Side-chain replacements in a nanobody against TusB

The target is the sulfurtransferase TusB from Gammaproteobacteria: MILHTVNKPPSHAALSDCLAVMASDDLMLLIEDGVYCLHEVSGDSRVHVLTPDLEARGLWDRLPAELTAVDYAGFVGLCTRVNKIKTWA

The starting binder is a nanobody (VHH): QVQLVESGGGLVRTGGSLRLSCAASGSVLSSNRVKWYRQAPGLQREWIATIAKDGKTEYASSVEGRFTGSRENEETVYLYLNNLEPEDTAVYYCEVLVRSTATDYWGQGTQVTVSS

Computed backbone of the complex, before any changes:
């Protein structure tokens, strides 16, 4: 199980590259500018969004109903559930 | 210190119904969207419903038409579970995303068990 972090907006290849290699039991966390990808991945239950980055970019009210958000404590929790963390920048 | 308390779980037969409650003091629930999740043994936690501040609701396809979320008052939100099936057996959680601190809070959960 790998936690994939994406910190680039949808105009960057990071999201599409990540999705191409993610296993079905992997997790994704959108951080920093990666939170702008929220519409592209809203239906994917593997995907999470970091709440401070969501609020900082004015996207709080744009969070899709099904997309799970986590705070920093939740981010640490995700890190403890996985064998590896891979960054897509 | 936000504390969410779920209640209303229990044992019910296939085809039965339950009403789950999510409670918190103050305006935490009324000021923020509230989400319901469930986790069956050995599975990942599954989003099932979102209740917006204005009371509008959205549901996962697995429960749409059978489950109904509603706001009761400033401190209580309900999830009505109808036409329950054994696959609905899980611990049910409410979650609130608090905008002012960019923090999410979870309850300890309430067990729902559906027997044949």
């Amino acid at each position: 199980m790998i936690l994939h972090t994406v910190n680039k907006p949808p105009s960057h290849a990071a999201l599409s590259d990540c999705l191409a290699v993610m296993a079905s039991d992997d997790l994704m966390l959108l951080i920093e500018d990666g939170v702008y990808c929220l519409h592209e991945v809203s239906g994917d239950s593997r995907v999470h969004v970091l709440t401070p980055d969501l609020e900082a970019r004015g996207l709080w009210d744009r969070l899709p109903a099904e997309l799970t958000a986590v705070d920093y404590a939740g981010f640490v929790g995700l890190c403890t559930r996985v064998n590896k963390i891979k960054t897509w920048a | 210190q936000v504390q969410l308390v779920e209640s209303g779980g229990g044992l019910v037969r296939t085809g039965g119904s339950l009403r789950l409650s999510c409670a918190a003091s103050g305006s935490v629930l009324s000021s923020n969207r509230v989400k319901w999740y469930r986790q069956a043994p050995g599975l990942q936690r599954e989003w099932i419903a979102t209740i917006a501040k204005d009371g509008k609701t959205e549901y996962a396809s697995s429960v749409e038409g059978r489950f109904t979320g509603s706001r009761e008052n400033e401190e209580t939100v309900y999830l009505y579970l109808n036409n329950l099936e054994p696959e609905d057996t899980a611990v049910y959680y409410c979650e609130v995303l608090v905008r002012s601190t960019a923090t999410d809070y979870w309850g300890q959960g309430t067990q729902v068990t559906v027997s044949s």

The site spans helical target residues, including T51, E55, W60 and D61, and a loop stretch from target L63 to D71. Binder R33, K35, W47 and T50 hydrogen-bond to the target backbone, while CDR3 lies against target W60 and its acidic surroundings. Numbering is sequential along each chain and follows no antibody scheme, and residues not labelled as the target's belong to the binder.

All structures and binding effects here are computed predictions, not experimental findings. Each variant is made from, and compared with, the baseline, meaning the best design so far.

The predicted effect of E95I in CDR3 is much weaker binding. E95 only grazes target A69, yet the variant has no reliable bound position. So small a contact does not explain the loss.

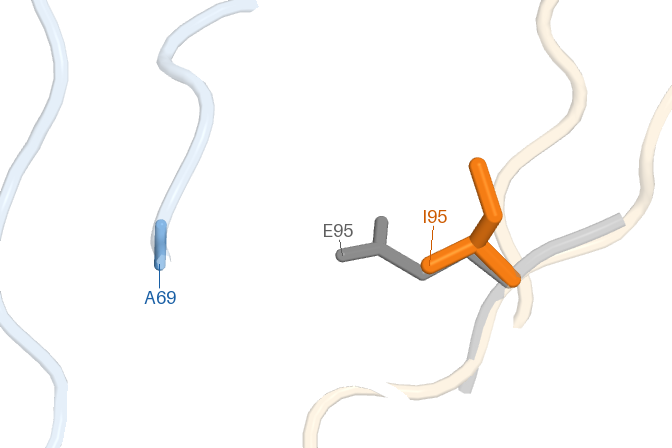
E95I overlaid on the earlier pose near target A69, with the old side chain gray, the new one orange and the target blue. Throughout, dashed lines are the polar contacts of just the one model drawn; the text follows the consensus of the predictions, so the two can differ.

Following R33V in CDR1 and T50E in CDR2, the nanobody is predicted to bind far more weakly, with no dependable placement. In the baseline, R33 hydrogen-bonds to the backbone of target W60 and L63, and T50 to that of target A65. Valine cannot supply such bonds, and glutamate is a poor partner for backbone carbonyls, so either could be responsible.

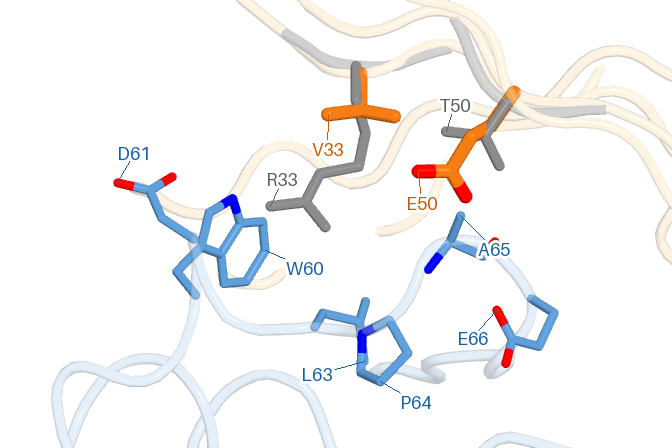
R33V and T50E overlaid on the earlier pose, with target W60, L63 and A65.

Should the binder carry L97Y and R99V in CDR3, its affinity is expected to fall sharply. L97 rests on target W60 and A69, while R99 lies against target W60 and forms salt bridges with target E55 and D61. The variant cannot be placed with confidence. Valine removes the charge pairing, and tyrosine may crowd the space that leucine fills.

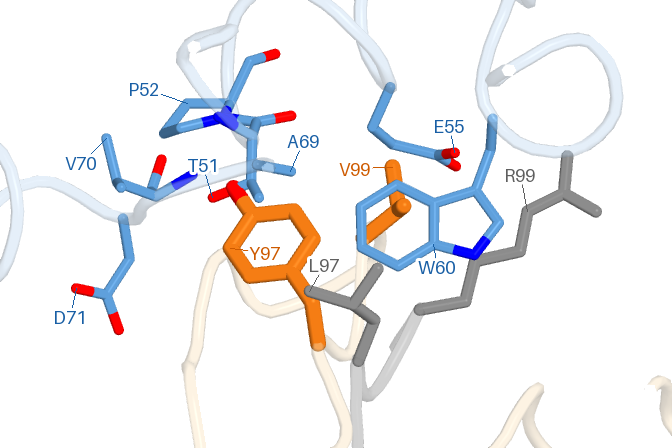
L97Y and R99V overlaid on the earlier pose, with target E55, W60 and A69.

With T103R in CDR3, predicted target engagement improves over the baseline. Threonine only brushes the target, whereas arginine lies against target D71 and forms a salt bridge with it. Pairing with this acid plausibly outweighs the lost packing of A102 against target T51. T103R is carried forward.

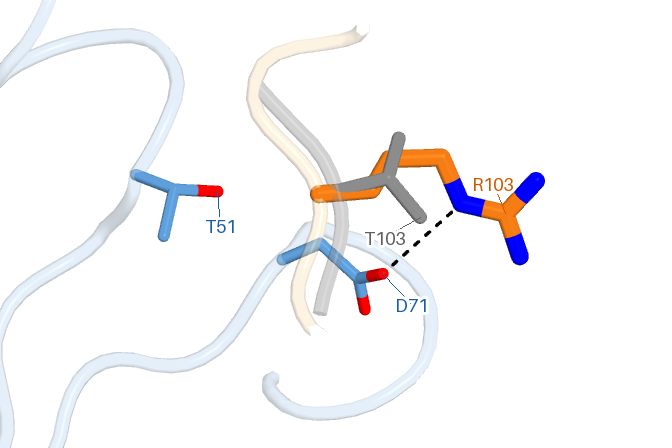
T103R with target T51 and D71.

T50H in CDR2 and A102L in CDR3 leave the modelled hold on the target tighter. H50 still touches target A65, though neither it nor W47 now hydrogen-bonds there, and D104 loses contact with target V70. L102 keeps the backbone hydrogen bond to target T51 and reaches target E55 and W60. The added nonpolar coverage is a plausible cause, but neither replacement is tested alone. Both join the baseline.

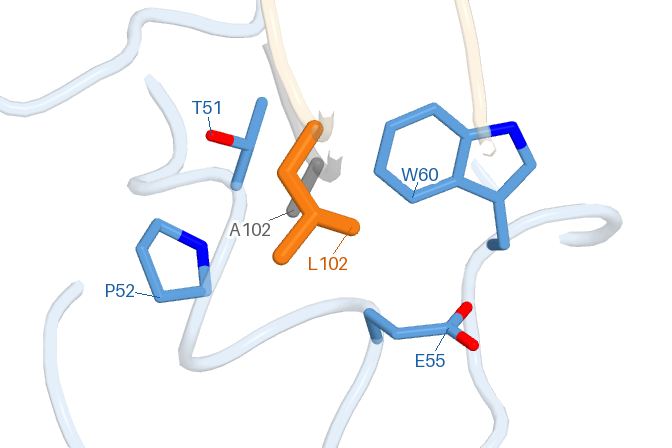
A102L with target T51, P52, E55 and W60.

The expected effect of E58W in CDR2 with D104L in CDR3 is that binding gets much weaker. In the baseline, E58 touches target A65, and D104 sits near the like charge of target D71. Removing that repulsion ought to help, but no credible complex emerges. One or both new side chains may be too bulky.

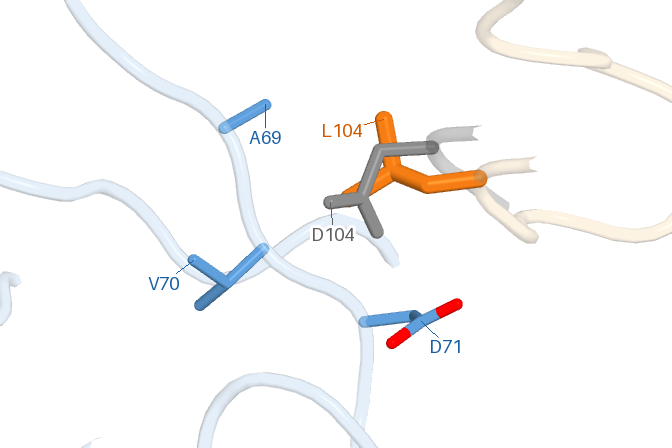
D104L with target A69, V70 and D71.

Following L97Q and L102A, computed binding is far weaker and the binder's position is uncertain. Both leucines cover target W60 in the baseline. Making one polar and shortening the other probably strips much of the nonpolar contact from that ring.

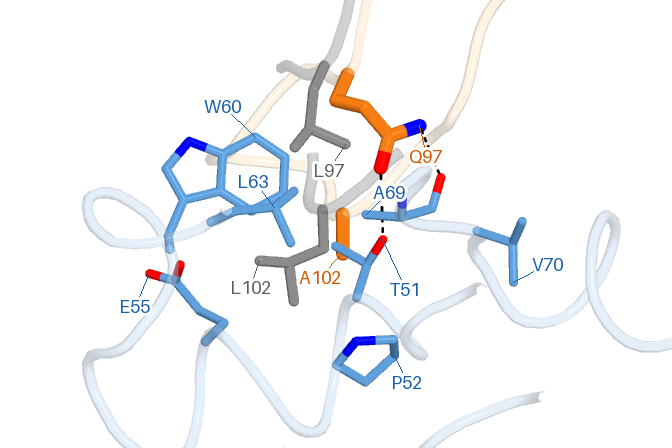
L97Q and L102A with target T51, E55, W60 and A69.

Should the binder carry E58W and D104W, its predicted affinity drops steeply. Large rings replace the acids beside target A65 and D71, and no trustworthy pose results. Both variants containing E58W fare badly, which casts suspicion on it, but each also enlarges position 104.

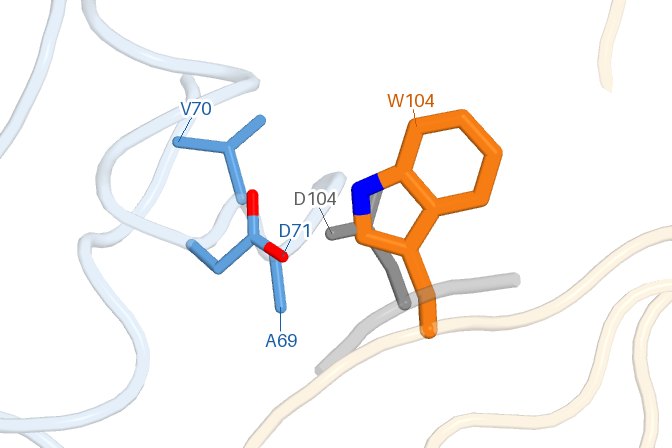
D104W with target A69, V70 and D71.

With L97V, modelled engagement is comparable to the baseline. Valine still meets target W60 and A69, suggesting that a smaller aliphatic group can serve. W47 regains its hydrogen bond to target A65, while R33 loses its bond to target L63 and R103 its packing against target D71. The baseline keeps L97.

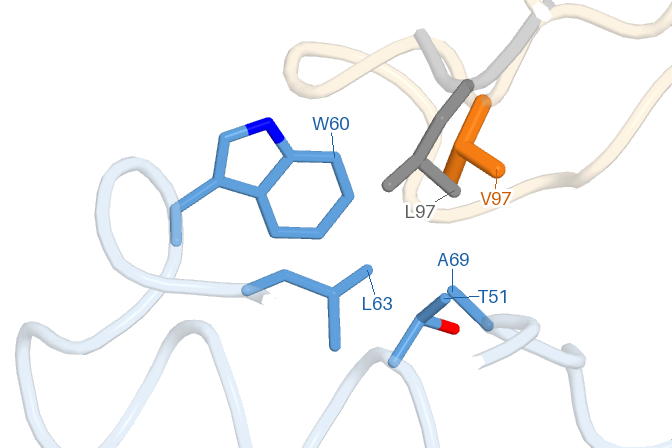
L97V with target T51, W60, L63 and A69.

R99I and D104I leave the predicted hold much looser. I104 settles against target A69 and V70 and makes a backbone hydrogen bond to target D71. I99 still touches target W60 but has no salt bridges to target E55 and D61, and R33, L97 and R103 also shed contacts. The lost charge pairing seems the likeliest cause, although I104 may contribute.

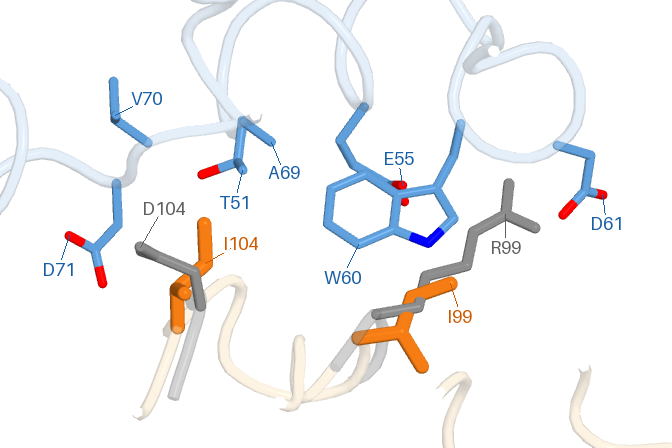
R99I and D104I with target E55, W60, D61, V70 and D71.

The computed effect of R99M with L102S is far weaker binding, without a well-defined complex. Methionine has much of arginine's reach but no charge for target E55 and D61. Serine is small and polar where leucine covers target W60. Either loss could matter.

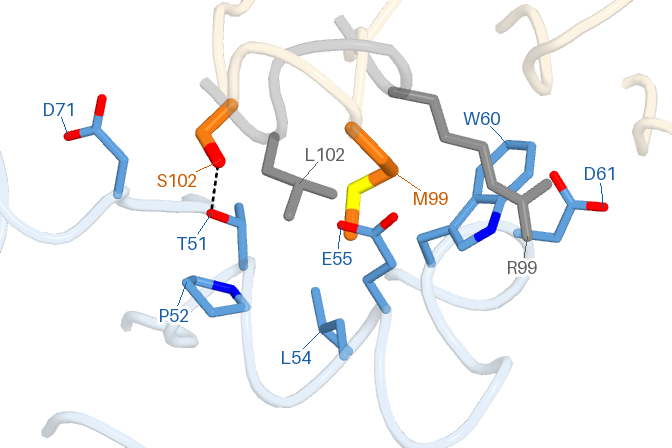
R99M and L102S with target T51, E55, W60 and D61.

Following K56T in CDR2, the nanobody is expected to bind about as strongly as before. Neither side chain makes lasting contact with the target, which fits the lack of change. The baseline keeps K56.

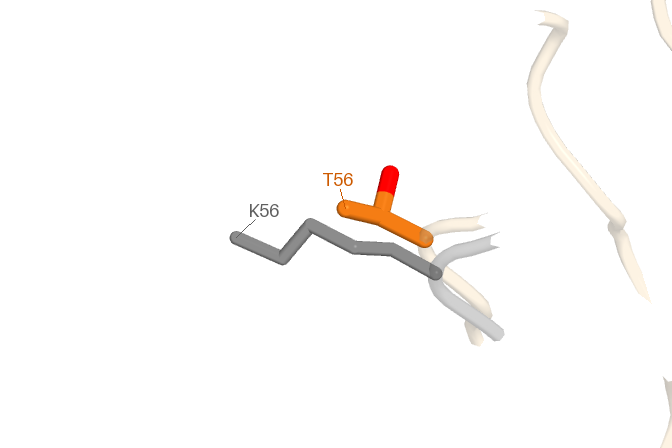
K56T, with no target residue close enough to be drawn.

Should the binder carry R33K and L97I, its computed affinity falls a long way, and no pose is convincing. Lysine keeps the charge but lacks the branched guanidinium with which R33 can span the backbone of target W60 and L63. Since valine is tolerated at 97, R33K is the stronger suspect, though isoleucine may fit differently against target W60 and A69.

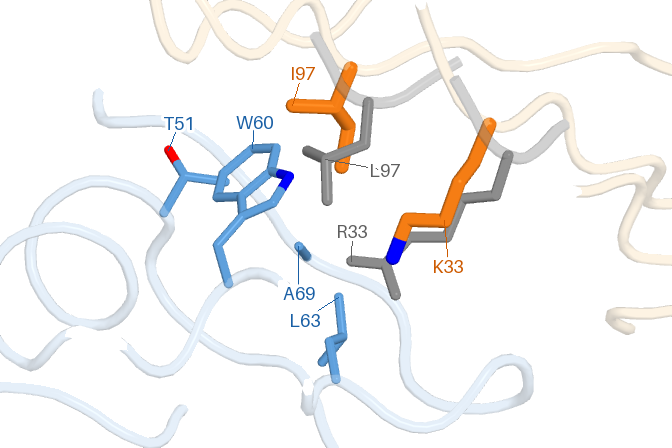
R33K and L97I with target T51, W60, L63 and A69.

With R99S and R103K, predicted engagement is greatly reduced and the bound arrangement is unresolved. Serine cannot replace the salt bridges to target E55 and D61, whereas lysine could in principle still pair with target D71. This points toward position 99 without isolating it.

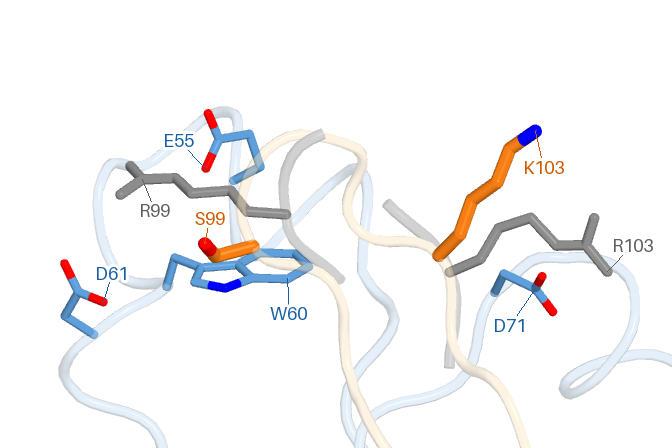
R99S and R103K overlaid on the earlier pose, with target E55, W60, D61 and D71.

V28I in CDR1 and D104V in CDR3 leave the modelled hold much tighter. Valine removes the negative charge beside target D71, nestles against target V70 and D71, and makes a backbone hydrogen bond to the latter. W47 recovers its bond to target A65, while R103 loses its packing against target D71. Position 28 has no stable target contact before or after, so D104V is the more plausible cause, though it is not tested alone. Both are carried forward.

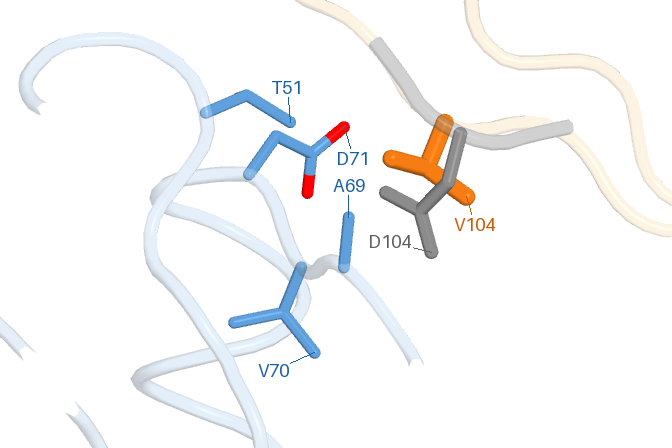
D104V with target T51, A69, V70 and D71.

The predicted effect of L102F with V104R is much weaker binding. In the baseline, L102 fits against target P52, E55 and W60, and V104 against target V70 and D71. The variant finds no reliable placement. Arginine might seem suited to the nearby acid, but either larger side chain may spoil the fit.

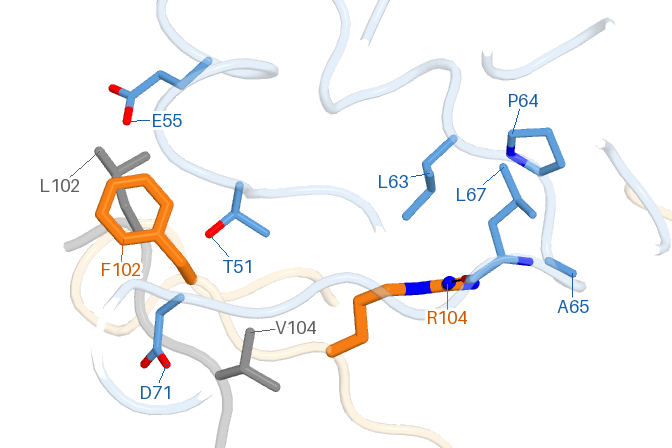
L102F and V104R with target residues including T51, E55 and D71.

Following L102A and V104L, predicted binding is far weaker, although both positions keep their backbone hydrogen bonds. A102 touches target T51 and P52 but no longer reaches target E55 or W60. L104 spreads over target T51, A69 and V70, while L97 loses contact with target A69. Uncovering the tryptophan, crowding by leucine, or both could explain the result.

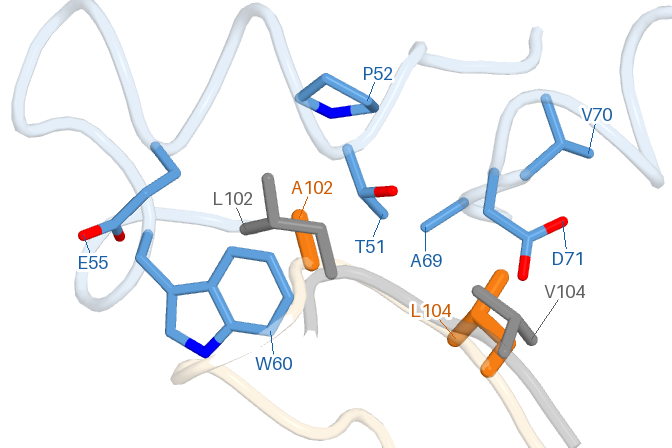
L102A and V104L with target T51, E55, W60, A69 and V70.

Should the binder carry E95L and L97V, its affinity is expected to fall. V97 keeps contact with target W60 and A69, and V104 gains contact with the latter, but L95 loses glutamate's faint touch on target T68 and A69. L97V alone is neutral on an earlier baseline and E95I alone is harmful, so E95L is the likelier cause, for reasons the contacts do not reveal. Neither replacement is kept.

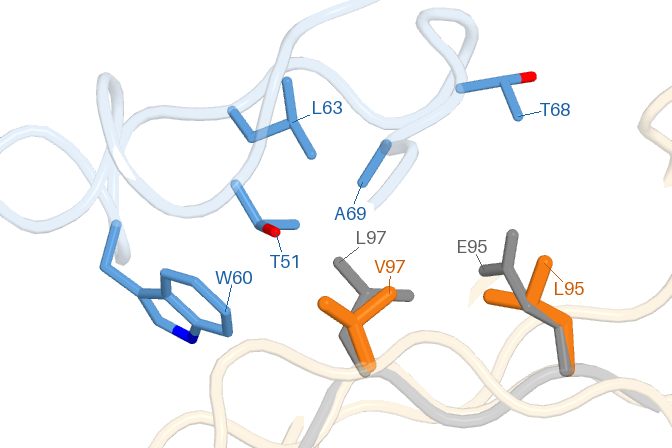
E95L and L97V with target W60, T68 and A69.

With H50Y and V104W, computed engagement is greatly reduced, and the binder has no clear position on the target. H50 sits against target A65 and V104 against target V70 and D71, and either spot may lack room for a large aromatic side chain. Tryptophan at 104 fares badly in both variants that contain it, always alongside another replacement.

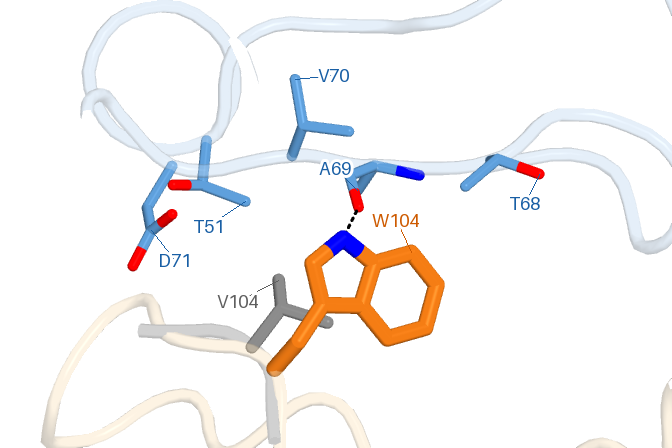
V104W with target T51, T68, A69, V70 and D71.

The best design overall carries V28I, T50H, A102L, T103R and D104V. It has a confidently modelled interface and is predicted to bind far better than the start: QVQLVESGGGLVRTGGSLRLSCAASGSILSSNRVKWYRQAPGLQREWIAHIAKDGKTEYASSVEGRFTGSRENEETVYLYLNNLEPEDTAVYYCEVLVRSTLRVYWGQGTQVTVSS

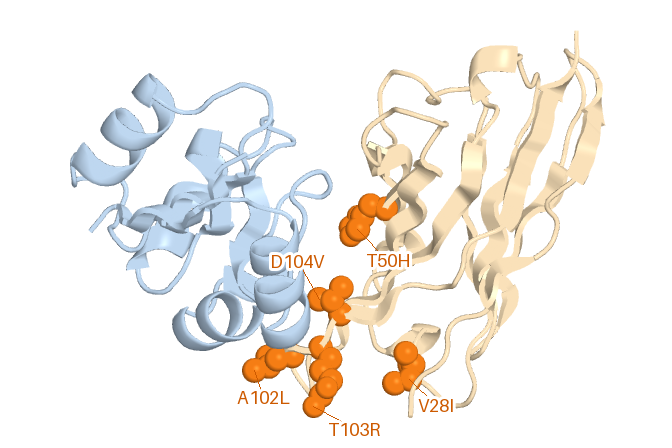
The final complex, with the target pale blue, the binder pale orange and side chains that differ from the start as orange spheres.

The predictions favor a binder that hydrogen-bonds to the target's exposed backbone and surrounds target W60 with CDR3. R33 bonds to the backbone of target W60 and L63, and K35 to that of target A65 and L67. Y37 bonds to target T68, and W47, H50 and E58 gather around target A65. In CDR3, the favored side chains are leucine or valine at 97, arginine at 99 for target E55 and D61, leucine at 102 to reach target W60, and a compact, uncharged valine at 104 beside target D71. R103 helps when introduced, although it is not among the main contacts of the final interface. E95 is worth keeping despite its slight contact, while positions 28 and 56 lie off the interface.

The predictions argue against aliphatic replacements at 95. They also disfavor replacing R33 or R99, putting polar or aromatic residues at 97, shrinking L102, leaving an acid at 104, and adding bulk beyond the final side chains at 50, 58, 102 or 104. These latter cautions rest on paired replacements, so the share of each position remains an inference.